Nanobody mutations against a DUF317 domain

A tryptophan near the N-terminus offers its broad ring at one side of a site formed largely by strands. The target is a DUF317 domain-containing protein from Geodermatophilus, and the binder is a 117-residue nanobody. All structures and outcomes here are computed predictions, and none comes from an experiment.

Target sequence: MTSWWRRYDEPRQVEVRHDDGRWIPGLASGWTFAEGGWRCHVTYTAAVGSTFLRAVDPDHVREIAPRSARCGAP

Starting nanobody: QVQLQESGGGLVQPGGSLRLSCAASGSTSSIFDMGWYRQAPGKQRELVAAIIFGDLTVYADSVKGRFTISRDNAKNTVYLQMNSLKPEDTAVYYCTAFSVRDPAYYWGQGTQVTVSS

Computed backbone of the complex, before any changes:
Amino acid sequence: MTSWWRRYDEPRQVEVRHDDGRWIPGLASGWTFAEGGWRCHVTYTAAVGSTFLRAVDPDHVREIAPRSARCGAP
Amino acid sequence: QVQLQESGGGLVQPGGSLRLSCAASGSTSSIFDMGWYRQAPGKQRELVAAIIFGDLTVYADSVKGRFTISRDNAKNTVYLQMNSLKPEDTAVYYCTAFSVRDPAYYWGQGTQVTVSS
């Protein structure tokens, strides 16, 4: 199985869907691809003292601006 | 299918240093991110430091300048050098690793770090 990745030159501002359904501002560092599809690597703070680094499904991340910072990613 | 074993925790005076190690075993060829979280009594687990995309380091603001994460890929081991320790750093420190192929995060059992005056 082939794994691919693409790191942004600079982190991008995104919203991340947290486990409770809220969309929380965070930073995306890039994407990995393998079995199961693409995952976006994000860092976000859900509450004071509750900072996460996660690899999330594309449906759980969205750019704050309408246009993708990497057009067509994924 | 990844097992993580932390070591290097202990008791230290404020201002002291500790170096944590986390060795990965099992199906390690697809490990992409490795890092450390910590959990103090009565608090939620929080990110401390991680190495992502092979070489990009991320630190919590509370530890920047004091902690350094590094990785030995030949040994599938990540290290956390903790300097200028404060009582607020007292916690159980958990190693984590993201395996792209699973995909999944794996966790160690934790190692206690206690900083007492």

Numbering runs sequentially along each chain, and residues belong to the nanobody unless marked as the target's. At the start, F32 and F53 lie against that tryptophan, target W5. D33 hydrogen-bonds to target H41, D55 forms a salt bridge with target R7, and framework residues Y37 and L47 hydrogen-bond to the backbone of target L53 and T51, respectively. Each mutant is compared with the reference, the best design so far.

The first mutant combines F98→L, R101→K and Y105→L in CDR3, and is a poorer predicted binder. In the reference, F98 packs against target H41 and A55, R101 grazes target M1, and Y105 rests on target R54 while hydrogen-bonding to the backbone of target L53 and A55. The mutant cannot be placed reliably. Losing two rings and a hydroxyl is a plausible cause, though the mutations are not separated.

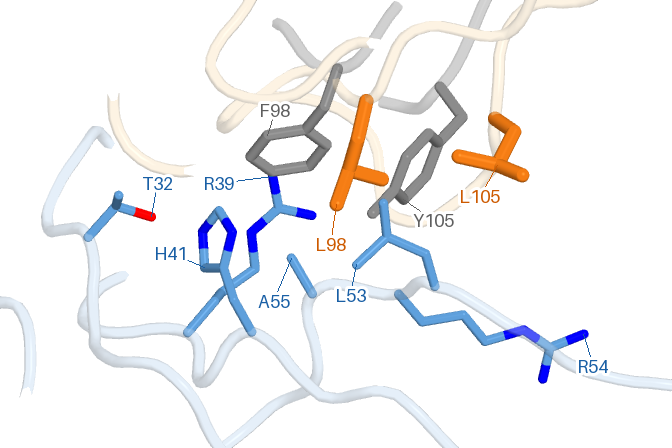
F98→L and Y105→L near target H41, L53, R54 and A55, with old side chains gray, new ones orange and target residues blue. The close-ups each come from a single predicted structure, whose polar contacts are dashed; a bond that most other predictions lack is treated as absent in the text.

L56→Y, in CDR2, is far superior by the score. The leucine lay against target R7, whereas the tyrosine reaches target P11. Aromatic rings stack well on proline, which probably helps. P103 also gains contact with target A34, and Y105 with target L53. This mutant becomes the reference.

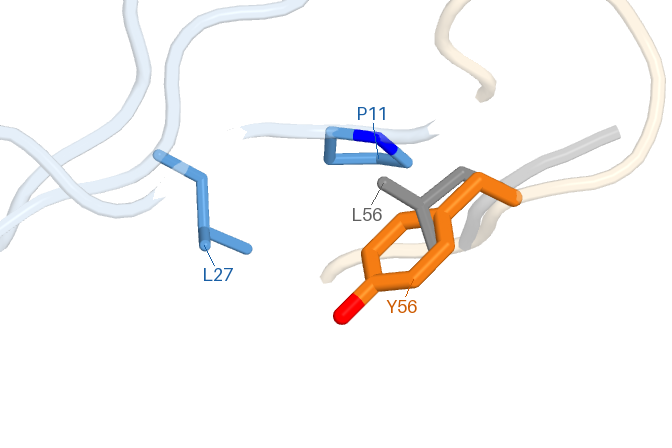
L56→Y with target P11 and L27, the old binder overlaid on the new pose.

Pairing F32→E in CDR1 with I52→L in CDR2 gives a much poorer predicted binder. F32 covered target W5 and T32, and I52 touched target S29 and L53. No dependable pose emerges. A carboxylate is an unlikely substitute for a ring against tryptophan, but the altered branching at 52 may also cost something.

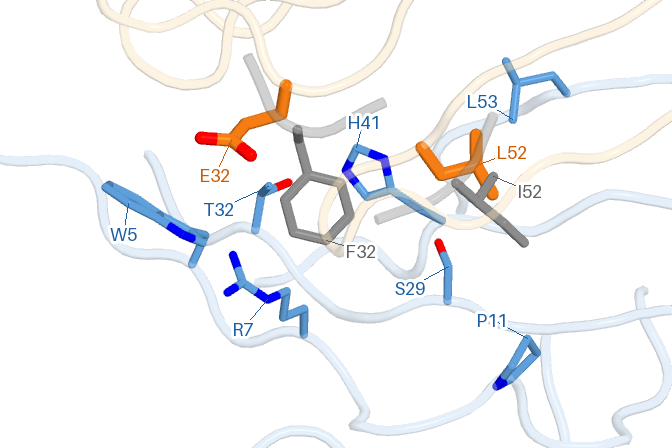
F32→E and I52→L among target W5, R7, S29, T32, H41 and L53.

D33→S, alone in CDR1, is far inferior by the score. The aspartate hydrogen-bonded to target H41, and with the shorter serine the binding mode becomes uncertain. That bond appears to matter among the side chains this reference carries.

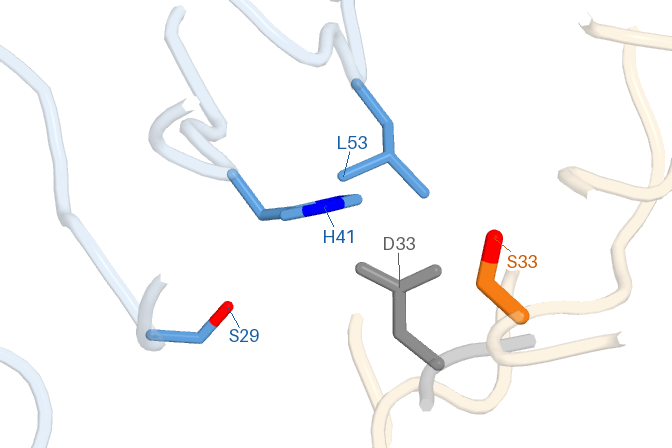
D33→S beside target S29, H41 and L53.

With P103→D and A104→R in CDR3, the nanobody is a better predicted binder. The proline touched target A34. The aspartate keeps that contact and adds a salt bridge to target R39, while neither residue at 104 engages the target steadily. The charge pair is the likelier explanation, although it is not tested alone. Both mutations enter the reference.

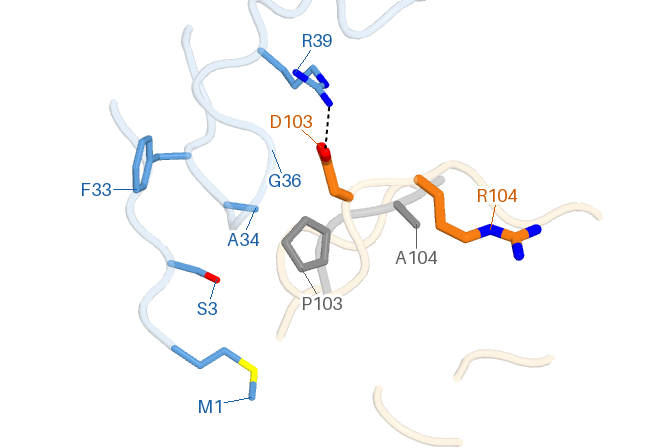
P103→D and A104→R near target S3, F33, A34 and R39.

The mutant carrying F32→L, D55→Y and D103→W is about level by the score. L32 still touches target W5, and Y55 stays against target R7 without the salt bridge. W103 gives up the bridge to target R39, but hydrogen-bonds to target T32 and spreads over target F33, A34 and G37 through R39. Y56 adds a hydrogen bond to the backbone of target E10. These gains may offset the lost charge pairs. The reference is unchanged.

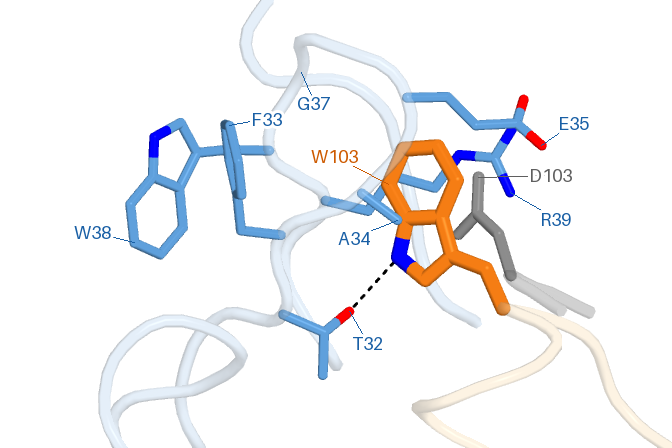
D103→W with target T32, F33, A34, W38 and R39.

Together, D33→S, F53→L and S99→D are superior by the score. S33 loses the bond to target H41 and only brushes target L53, and position 99 has no lasting contact before or after. F53 spanned target W5, R7, S29, G30, T32 and H41. The smaller leucine keeps W5 and R7 of that set, and its backbone hydrogen-bonds to target R7. S30 now reaches target W5, and I52 reaches target R7. Since D33→S was harmful alone, its effect evidently depends on context, perhaps on a reseating of CDR2. All three mutations pass into the reference.

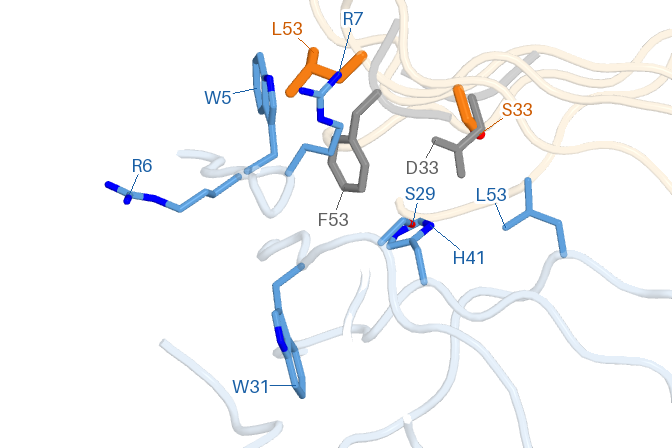
F53→L and D33→S near target W5, R7, S29, H41 and L53.

S30→D with I52→S makes a far poorer predicted binder. S30 touched target W5, and I52 packed against target R7, S29 and L53. Neither replacement holds a contact, and Y56 comes away from target R7. Serine probably lacks the nonpolar bulk needed at 52, though the new charge at 30 could share the blame.

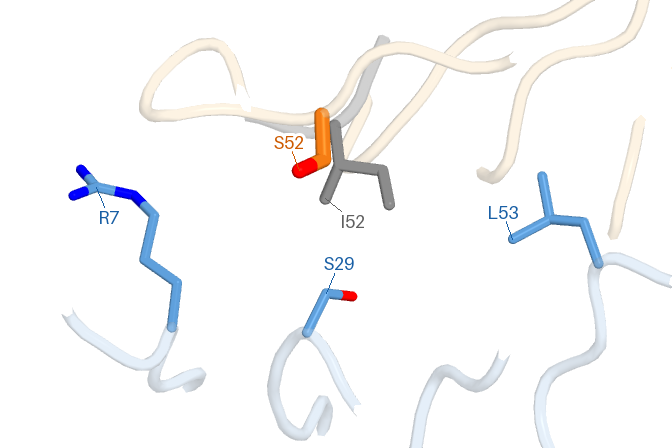
I52→S with target R7, S29 and L53.

Combining S33→W, I52→T and Y56→M proves much inferior by the score. W33 restores a hydrogen bond to target H41 and packs on target L53. However, T52 keeps only a faint touch on target S29, and M56 retains target P11 and S29 but trades target R7 for E10. Again a smaller, polar residue at 52 accompanies a large drop.

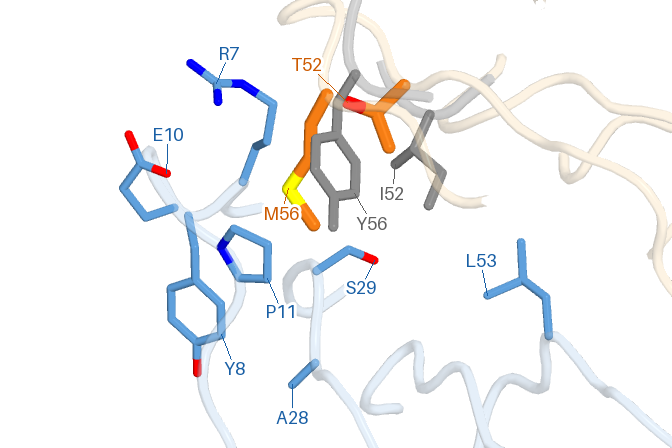
Y56→M and I52→T near target R7, E10, P11, S29 and L53.

F32→W, S33→Y and Y56→S yield a considerably poorer predicted binder. W32 keeps the phenylalanine's contacts with target W5, G30, T32 and H41 and adds target R6 and R7, while Y33 settles on target L53. S56 scarcely reaches target P11, and S30, I52 and F98 each lose a contact. The missing ring at 56 may outweigh the added packing, or the larger rings may displace their neighbors.

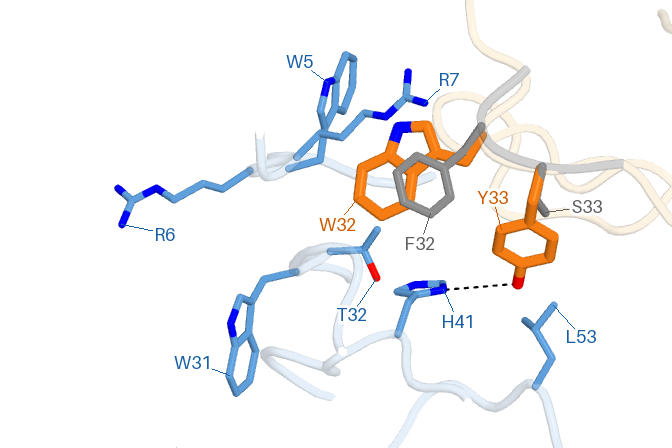
F32→W and S33→Y near target W5, R7, H41 and L53, the old binder overlaid on the new pose.

The mutant with L53→F, V58→A and V100→R is inferior by the score, by a wide margin. In the reference, L53 sits against target W5 and R7, V58 grazes target T43, and V100 in CDR3 packs on target W5 and T32. The mutant's placement is unresolved. A long, charged arginine may fit the valine's spot badly, but the other mutations could also be responsible.

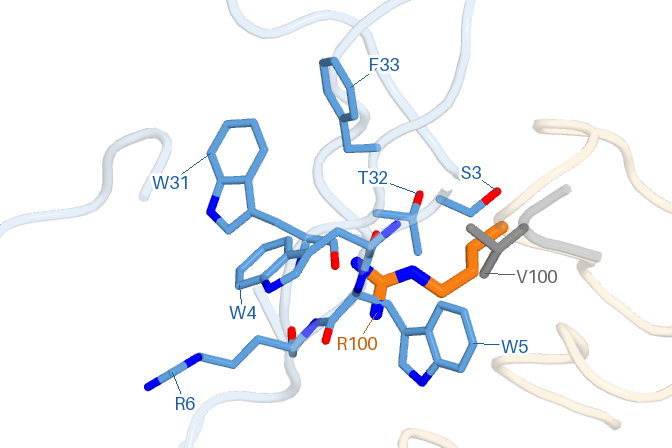
V100→R near target W4, W5, R6 and T32, the mutant overlaid on the reference pose.

A much poorer predicted binder results from F32→W, Y56→D and Y105→K. These alter the ring on target W5, remove the ring on target R7 and P11, and replace the tyrosine that bonds to the backbone of target L53. With no trustworthy pose, their effects cannot be told apart.

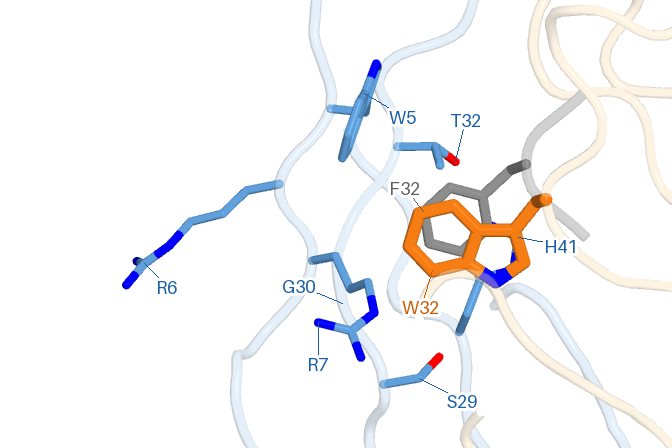
F32→W among target W5, R7, G30, T32 and H41.

F32→L with R101→N is inferior by the score. N101 hydrogen-bonds to target S3, which the arginine only skimmed. L32 keeps target W5 but loses target G30, T32 and H41. The nanobody's L53 picks up target S29, G30 and H41, while S30 and V100 leave target W5 and I52 leaves target R7. In this background, leucine seems too small to do the ring's work.

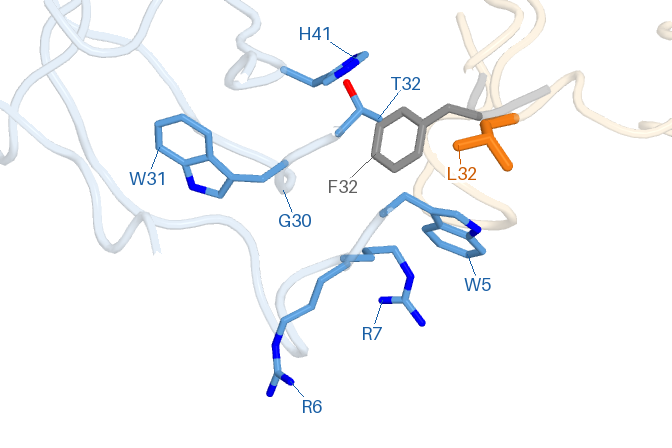
F32→L near target W5, G30, T32 and H41.

Introducing F32→H and L53→F makes the nanobody a far poorer predicted binder. H32 keeps target W5, T32 and H41 but loses target G30. F53 touches only target W5, giving up both the packing and the backbone bond to target R7. The contacts that S30 and I52 gained when leucine arrived also vanish, suggesting that it supports this arrangement.

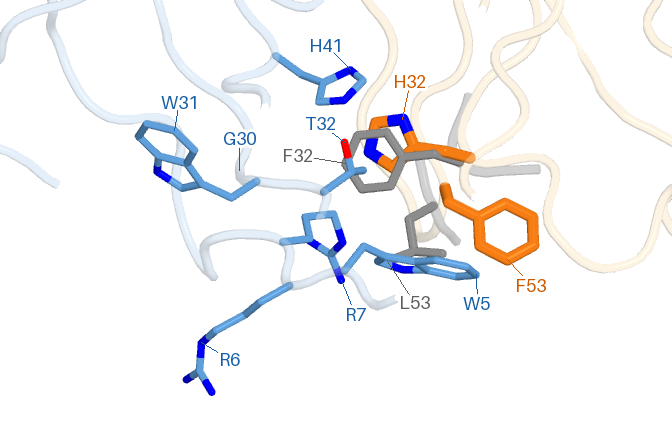
F32→H and L53→F near target W5, R7, G30, T32 and H41.

By the score, F32→H plus Y105→R is far inferior. It puts a more polar ring at the position facing target W5 and removes the tyrosine bonded to the backbone of target L53. The complex is too uncertain for new contacts to be read.

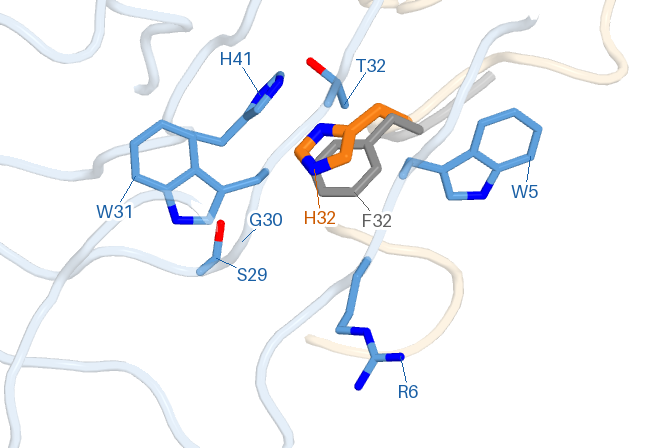
F32→H near target W5, G30, T32 and H41, the mutant overlaid on the reference pose.

Y105→R by itself gives a much poorer predicted binder, again without a reliable pose. This mutation is thus enough for a large loss without F32→H. The rigid tyrosine probably holds its hydroxyl at the backbone of target L53 in a way that flexible arginine cannot, and positive charge near target R54 may add to the cost.

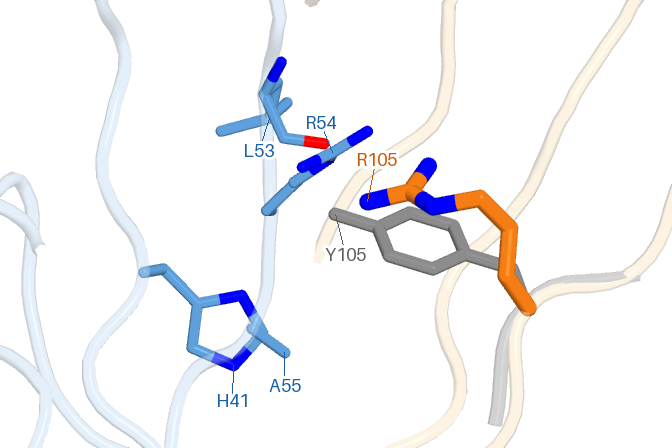
Y105→R near target H41, L53, R54 and A55, the mutant overlaid on the reference pose.

The best design overall carries D33→S, F53→L, L56→Y, S99→D, P103→D and A104→R. It is a far better predicted binder than the starting nanobody, and its interface is modelled with confidence.

Final nanobody: QVQLQESGGGLVQPGGSLRLSCAASGSTSSIFSMGWYRQAPGKQRELVAAIILGDYTVYADSVKGRFTISRDNAKNTVYLQMNSLKPEDTAVYYCTAFDVRDDRYYWGQGTQVTVSS

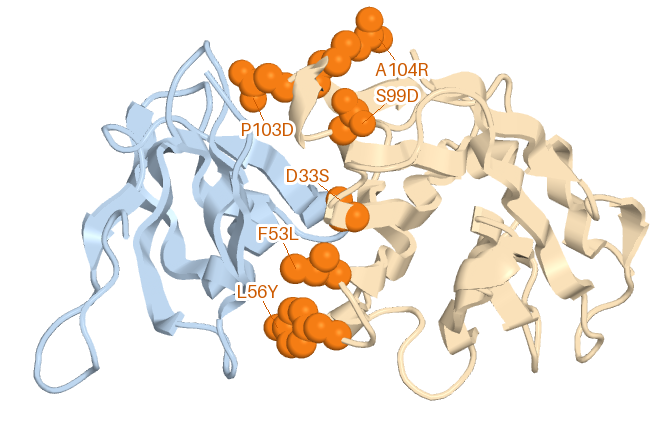
The final complex, with the target pale blue, the nanobody pale orange and side chains that differ from the start as orange spheres.

The predictions favor nonpolar cover for target W5 from F32, L53 and V100, with F98 against target T32, H41 and A55. In CDR2 they favor isoleucine at 52 against target R7, S29 and L53, and tyrosine at 56 on target P11. Aspartates at 55 and 103 complement target R7 and R39, although a mutant with aromatics at both does about as well. Y105 and the framework's Y37 and L47 supply hydrogen bonds to the backbone of the target strand running from T51 to L53.

The clearest changes to avoid are arginine at 105 and serine at 33 without its accompanying mutations. Small polar residues at 52, loss of the ring at 56, replacement of F32 and a return to phenylalanine at 53 also look unfavorable, though that evidence comes from combined mutations.